# Side-chain swaps in a minibinder for a peptidase C51 domain-containing protein

The target is a peptidase C51 domain-containing protein from unclassified Armatimonadota.

Target sequence: MQNAERAPVPGYSASEWATFMIPERALLLAAHAADTLRVRESGRNSGPHIDQYLAACGLQPGAPWCAAFVTYQLLQAGAERGQLPRNSASVCHWVHGSRFRVTADPAQARRGDLFAWCDRAAWRGHIGFIVRMRRTARGWLAETIEGNTNDAGSREGDGVYRRQRLWTPQLKVIKLTEAKWTPS

Starting binder sequence: MSFQDEAFDLIMSLPGEFAFRLYGEFAEEYGKENGINISASSSWLADLQKEIMEDEEVFQAFKKFYEENK

This is the structural model for those sequences.
């Protein structure tokens, strides 16, 4: 239970935190994981925080954890499990099996939405939080926070990182910001 | 124009789900020829697309692979 006077992330009171919608809370928690906790693997797909992400999906350490990271942050933000995909550790279940609206149109993406790609033949993919979308001369650039990824040139291995991604045809937006969330 | 512009146009022209097989097969073949495992990272798709747009040798190899397999 967080302290009633403070939000679970630095810089906000509990009353400020209560005014944020679930997607914004999840994004702030993801940013805290990236910027302050600096979550990194301590073994292959494992580590103190990463094990907690996987446990939120009923998985043991060692599984791919990008969707578990998203799941964990949404649960910590106050989402109810029933509002999330039944198999929320599966990226493809977020893209094809969830109740959220999914679109390939980056112009519809908003801060707090998710990006994902799913290779249906392999039932594999990647997923993360959208911080901001920028229109550039060469299309859309997504600023993201992602688990189970790296920073190009980093020698720290996989972890939770902020990244920038050119929006290509393989990417989808998962419209968390349009969903009706129960208050927590 | 520049190879970067041509690479961008090619990448943006490929249909979403269909392109996964093309990228995957290219990564496997190019990786074998160069002694690297491109698809080992969970970020492999974005990393590969970036390399195609930023490295002319990678782009020309991908373009040739695409033309032979489209």

Every structure and binding outcome here is a computed estimate, and none has been measured.

## Aspartate 47 to tryptophan, glutamine 49 to leucine

Q: What verdict would you give swapping the binder's aspartate 47 to tryptophan and glutamine 49 to leucine?

A: Very unfavourable; predicted binding falls far below that of the starting design, which remains the incumbent, or best so far. In binder helix 3, Asp47 forms a salt bridge with target Arg163, while Gln49 rests on target Thr168 and hydrogen-bonds to Gln170. Neither replacement can reproduce those polar bonds, which may explain why the variant cannot be placed reliably.

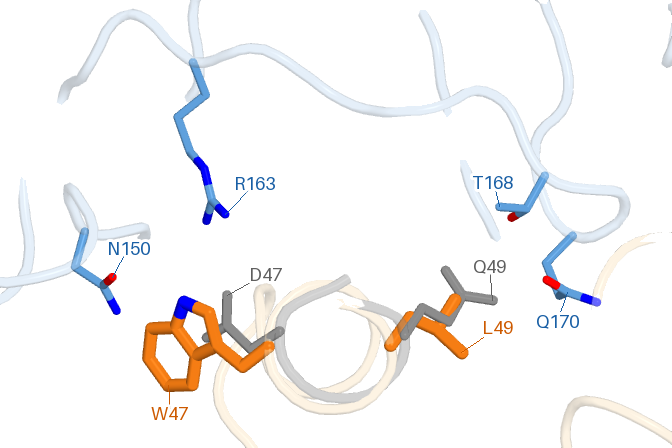
Aspartate 47 to tryptophan and glutamine 49 to leucine, overlaid on the earlier pose, with old side chains gray, new ones orange and target Asn150, Arg163, Thr168 and Gln170 blue. These views use one predicted model apiece and draw its polar contacts as dashes; the description keeps to bonds found in a majority of the models.

## Phenylalanine 8 to histidine

Q: Does phenylalanine 8 to histidine undermine what the incumbent already does well?

A: No, it is predicted to build on it, and the swap is kept. In binder helix 1, Phe8 lies against target Arg138 and Leu166. Histidine gives up Leu166 but stays against Arg138 and hydrogen-bonds to its backbone, something a phenyl ring cannot do. That bond may outweigh the lost packing, which includes binder Met12 leaving target Pro169.

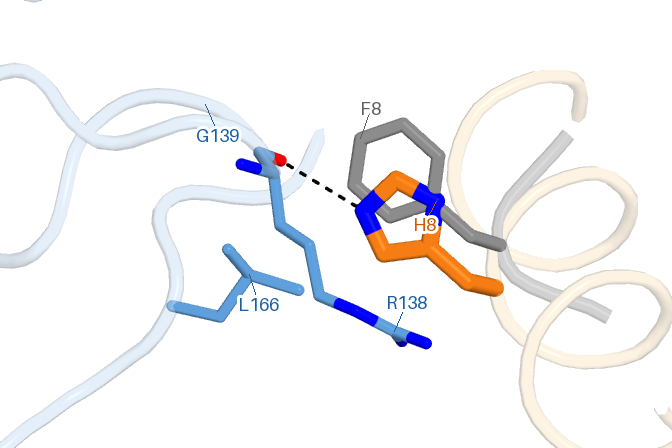
Phenylalanine 8 to histidine, with target Arg138, Gly139 and Leu166.

## Serine 39 to methionine

Q: Should I expect serine 39 to methionine to boost binding?

A: Yes, a large boost is predicted, and this variant becomes the incumbent. Ser39, in a binder loop, has no lasting contact with the target. The longer methionine reaches target Arg124, probably settling along the hydrocarbon part of its side chain. Binder Ser41 and Gln49 also gain hydrogen bonds to target Asp158 and Thr168, respectively.

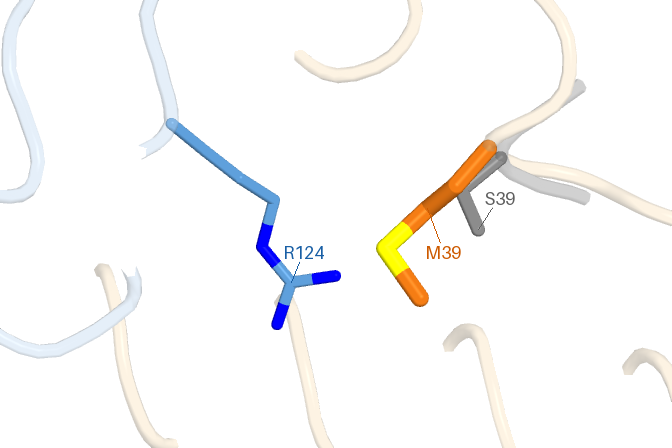
Serine 39 to methionine, with target Arg124.

## Alanine 19 to glutamine, serine 41 to leucine

Q: Does swapping alanine 19 to glutamine and serine 41 to leucine improve complementarity at the interface?

A: No, predicted binding worsens sharply, and both are dropped. Ala19 in binder helix 2 sits against target Gln170, and loop residue Ser41 hydrogen-bonds to target Asn150 and Asp158. The variant has no trustworthy pose. Crowding by glutamine or loss of the serine hydroxyl could be responsible.

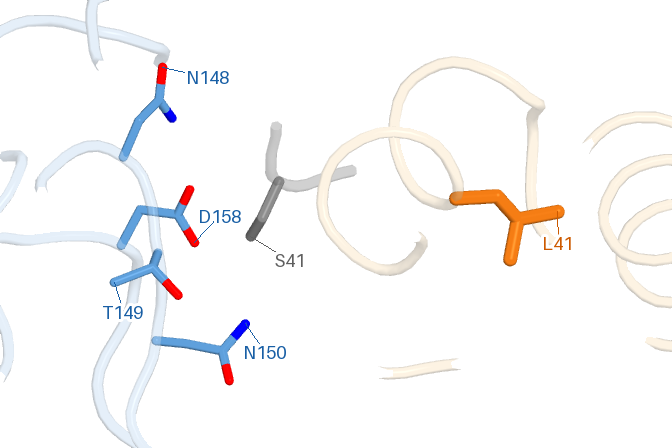
Serine 41 to leucine, overlaid on the earlier pose, with target Asn148, Thr149, Asn150 and Asp158.

## Aspartate 5 to glutamine, methionine 12 to asparagine

Q: Could you help me understand how aspartate 5 to glutamine plus methionine 12 to asparagine affects recognition of the target?

A: Predicted recognition suffers badly, so the incumbent stays. In binder helix 1, Asp5 pairs with the charge of target Arg138, and Met12 leans on target Thr168. The swaps remove a charge and a long nonpolar side chain, and either loss might leave the binding mode as uncertain as it now is.

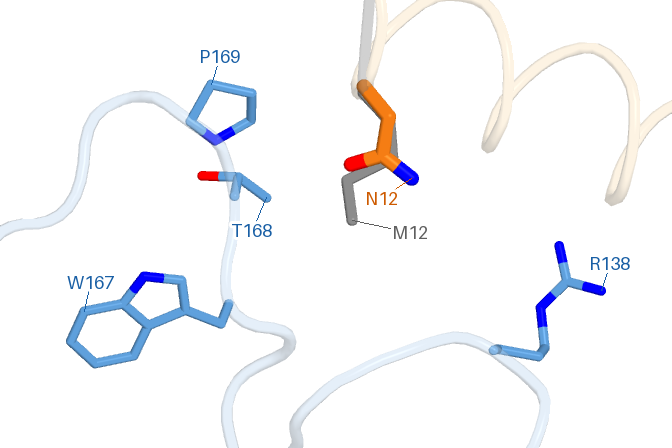
Methionine 12 to asparagine, overlaid on the earlier pose, with target Arg138, Trp167, Thr168 and Pro169.

## Leucine 14 to glutamine

Q: How would you characterise the binding outcome of leucine 14 to glutamine?

A: Severely impaired in the prediction, and the swap is discarded. Leu14, in the loop after binder helix 1, hydrogen-bonds to target Gln170 through its backbone. Glutamine has the same backbone, so this contact does not explain why no dependable pose emerges.

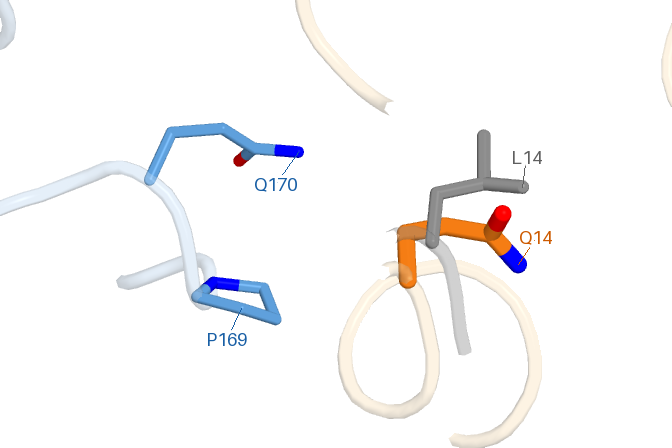
Leucine 14 to glutamine, with target Pro169 and Gln170.

## Leucine 14 to glutamate

Q: What is your verdict on leucine 14 to glutamate?

A: Strongly unfavourable; predicted binding plunges, and leucine stays. The pose that gave binder Leu14 its backbone bond to target Gln170 again becomes unreliable. Since neutral and charged polar replacements fare alike, leucine's hydrophobic side chain may help hold the binder's own loop in shape.

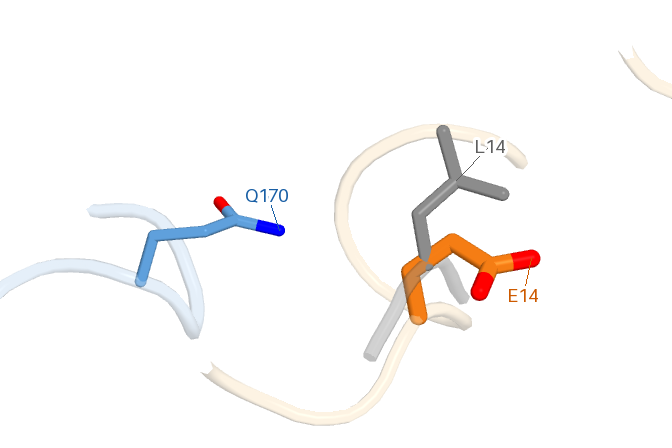
Leucine 14 to glutamate, with target Gln170.

## Histidine 8 to tryptophan, phenylalanine 20 to serine

Q: Do histidine 8 to tryptophan and phenylalanine 20 to serine undermine the incumbent's strengths?

A: Yes, predicted binding declines, and neither is kept. Binder Trp8 touches target Arg138 and Leu166 but lacks histidine's backbone bond. In binder helix 2, Phe20 covers target Trp117, Cys118, Asp119 and Gln170, a patch that serine only grazes. Losing that cover is a plausible cause, though the swaps are not tested separately.

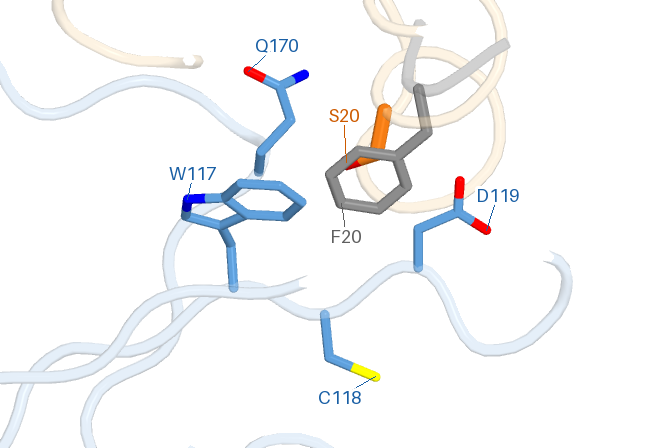
Phenylalanine 20 to serine, with target Trp117, Cys118, Asp119 and Gln170.

## Isoleucine 11 to threonine, phenylalanine 20 to arginine

Q: Should I expect a boost from isoleucine 11 to threonine with phenylalanine 20 to arginine?

A: No, expect a steep decline; the incumbent stands. Ile11 in binder helix 1 rests on target Thr168, and binder Phe20 on the patch around target Trp117. Both swaps put polar groups where nonpolar ones had packed, perhaps explaining why the variant finds no convincing placement.

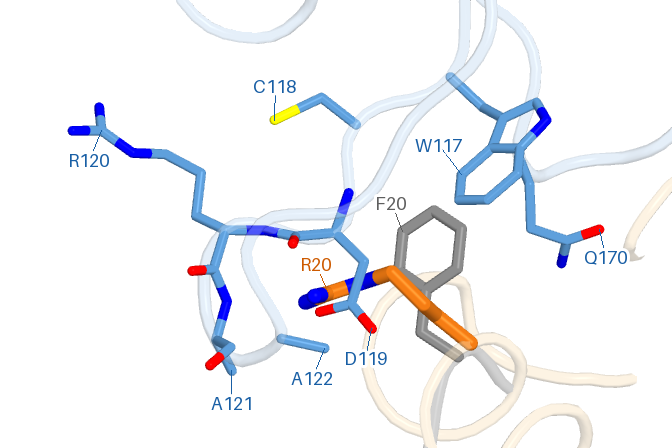
Phenylalanine 20 to arginine, overlaid on the earlier pose, with target Trp117 through Ala122 and Gln170.

## Serine 43 to aspartate, aspartate 47 to histidine

Q: Do serine 43 to aspartate and aspartate 47 to histidine make the surfaces more complementary?

A: No, modelled binding worsens, and the pair is set aside. Like the serine, Asp43 in the binder loop touches target His126 and hydrogen-bonds to Thr149. It adds salt bridges to target Arg163 and Arg165, but lies near the negative Glu146. Binder His47 loses aspartate's salt bridge to target Arg163. Repulsion, the lost bridge or both may outweigh the gains.

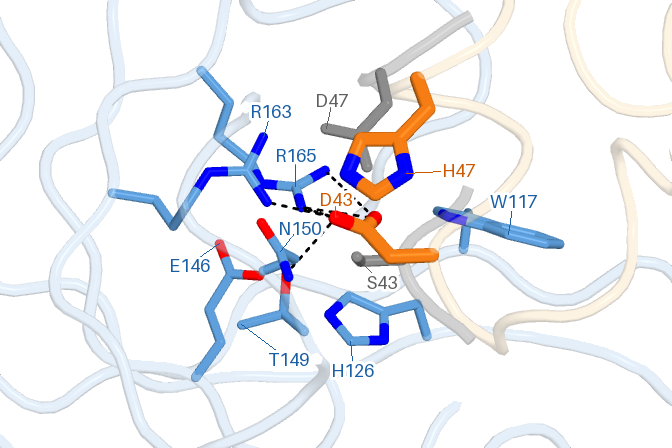
Serine 43 to aspartate and aspartate 47 to histidine, with target residues including His126, Glu146, Thr149, Arg163 and Arg165.

## Methionine 39 to aspartate

Q: I wonder how methionine 39 to aspartate affects recognition of the target.

A: Recognition is predicted to suffer greatly, so methionine stays. Binder Asp39 loses the contact with target Arg124 despite their opposite charges, and neighbouring Ser41, Ser42 and Ser43 also shed contacts. Together with the earlier serine result, this suggests that the position needs reach and nonpolar surface.

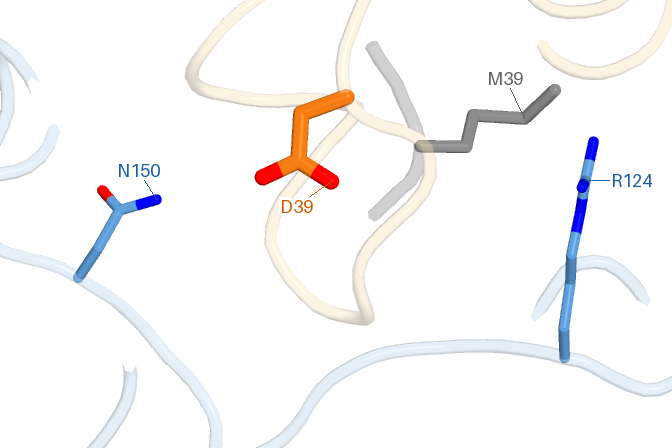
Methionine 39 to aspartate, with target Arg124 and Asn150.

## Serine 42 to asparagine, aspartate 47 to glutamate

Q: Can you characterise the outcome of serine 42 to asparagine with aspartate 47 to glutamate?

A: Predicted binding is heavily impaired, and neither swap survives. Binder loop residue Ser42 hydrogen-bonds to target His126 and the Asn148 backbone. Asparagine still touches His126 and bonds to Asn148, but the original bonds disappear. Binder Glu47 keeps its charge yet scarcely reaches target Arg163, and binder Met39 leaves target Arg124. This region seems sensitive to even modest increases in size.

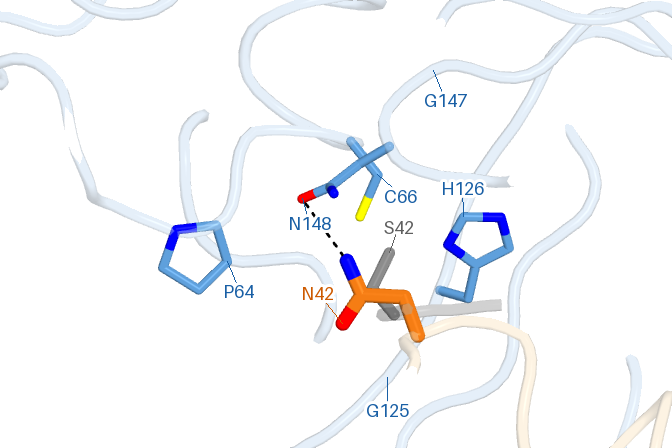
Serine 42 to asparagine, with target residues including Gly125, His126, Gly147 and Asn148.

## Glutamine 4 to glutamate, alanine 46 to leucine

Q: What verdict would you give glutamine 4 to glutamate with alanine 46 to leucine?

A: Favourable; predicted binding rises, and both enter the incumbent. In binder helix 1, Gln4 only brushes target Arg138, whereas Glu4 hydrogen-bonds to it through its own backbone. In binder helix 3, Ala46 hardly meets target Arg165, while Leu46 nestles against Trp117, Arg165 and Leu171. Backbone bonding to target Gln170 shifts from binder Leu14 to Pro15 and Gly16. Filling a partly hydrophobic space is an appealing explanation, but neither swap can be credited alone.

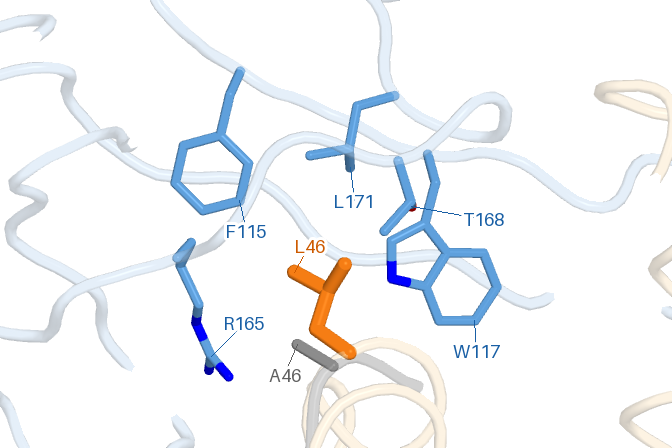
Alanine 46 to leucine, with target Phe115, Trp117, Arg165, Thr168 and Leu171.

## Isoleucine 38 to glutamate

Q: Does isoleucine 38 to glutamate undermine the incumbent?

A: No, it keeps pace in the prediction, but is not adopted. Binder loop residue Ile38 just skims target Arg155, and glutamate finds no stable partner. Binder Ser41 and Ser42 gain hydrogen bonds while Glu17 and Glu51 lose salt bridges to target Lys172 and Arg155, changes that may offset each other.

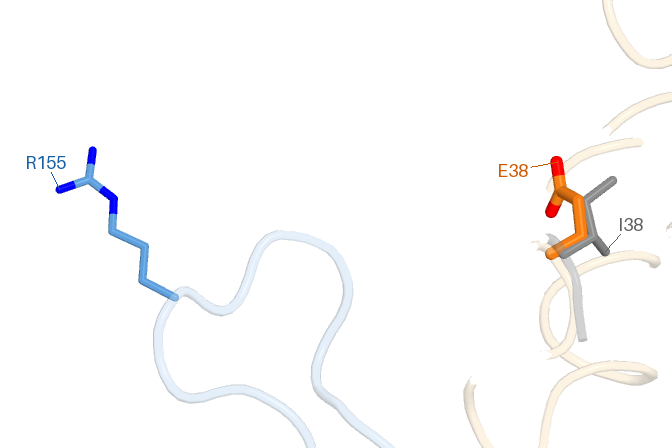
Isoleucine 38 to glutamate, with target Arg155.

## Histidine 8 to phenylalanine

Q: Should I expect histidine 8 to phenylalanine to strengthen binding?

A: No, expect little change; histidine stays. Binder Phe8 regains target Leu166, while the hydrogen bonds from binder His8 and Glu4 to target Arg138 vanish. Histidine's earlier advantage therefore seems to depend on the rest of the design.

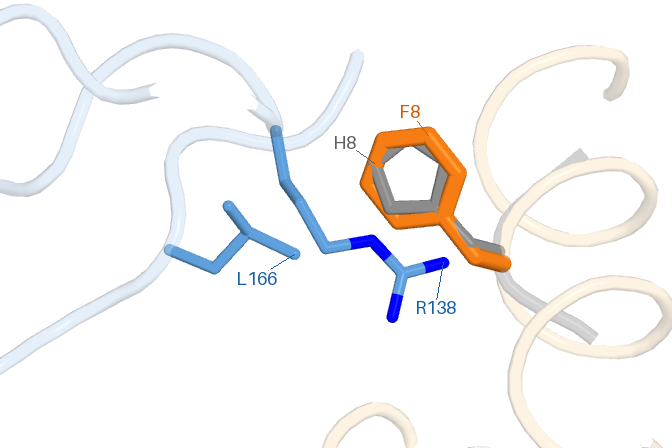
Histidine 8 to phenylalanine, with target Arg138 and Leu166.

## Isoleucine 36 to valine

Q: Does isoleucine 36 to valine improve the fit?

A: No, predicted binding is essentially unchanged, and the incumbent remains. At this binder loop position, both side chains only graze target Arg155, so trimming one carbon probably costs little.

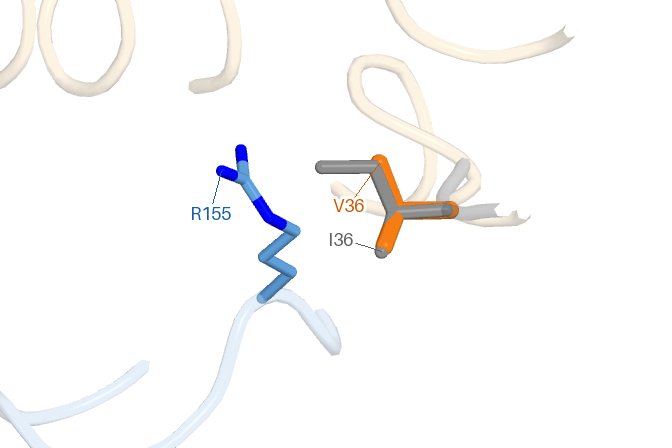
Isoleucine 36 to valine, with target Arg155.

## Phenylalanine 20 to tyrosine

Q: Could you explain the effect of phenylalanine 20 to tyrosine on recognition?

A: Predicted recognition looks about the same, so phenylalanine stays. Binder Tyr20 covers the same patch around target Trp117 and adds hydrogen bonding to the backbone at Cys118 and Gln170. The ring seems to do the work, with the new bonds perhaps only repaying the cost of taking a hydroxyl out of water.

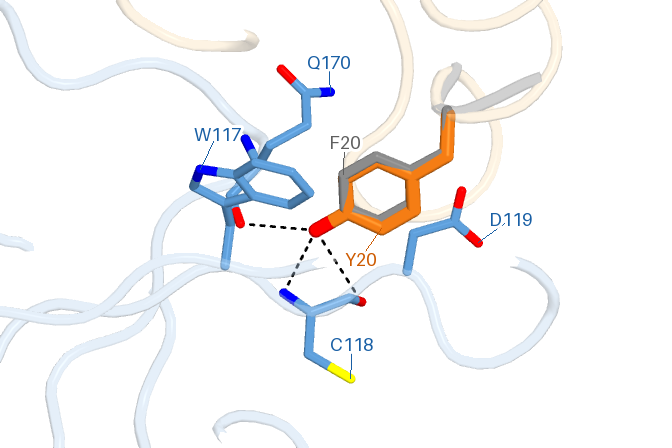
Phenylalanine 20 to tyrosine, with target Trp117, Cys118, Asp119 and Gln170.

## What the predictions favor

The best design carries glutamine 4 to glutamate, phenylalanine 8 to histidine, serine 39 to methionine and alanine 46 to leucine. It has a confidently modelled interface and is predicted to bind far better than the start.

Final binder sequence: MSFEDEAHDLIMSLPGEFAFRLYGEFAEEYGKENGINIMASSSWLLDLQKEIMEDEEVFQAFKKFYEENK

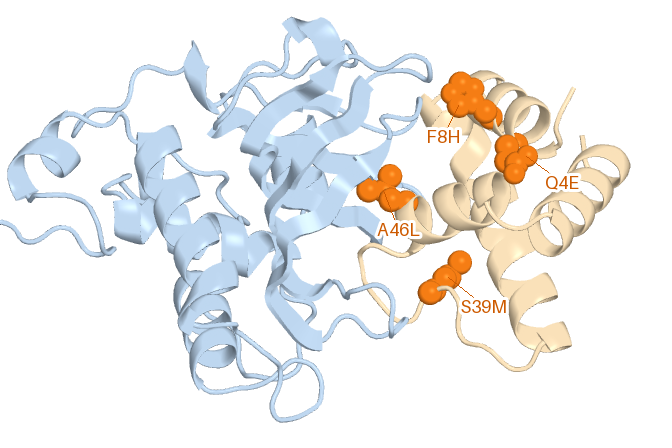
The final complex, with the target pale blue, the binder pale orange and side chains that differ from the start as orange spheres.

The predictions favor covering target Trp117 with an aromatic ring at binder position 20, alongside binder Trp44, Leu45 and Leu46. They favor a long nonpolar side chain at binder position 39 against target Arg124, and histidine or phenylalanine at position 8 against target Arg138. Binder Ile11, Met12 and Gln49 cover target Thr168.

Among polar contacts, they favor keeping binder Asp5 opposite target Arg138, Asp47 opposite target Arg163 and Arg165, and small serines at 42 and 43 beside target His126, although these positions are only tested in paired swaps. Binder positions 36 and 38 tolerate the swaps tried.

The clearest things to avoid are polar replacements for binder Leu14 and aspartate at position 39. Paired swaps also caution against removing the ring at 20 or enlarging serines 41 to 43. An acidic side chain placed near a target arginine does not by itself bring a predicted gain.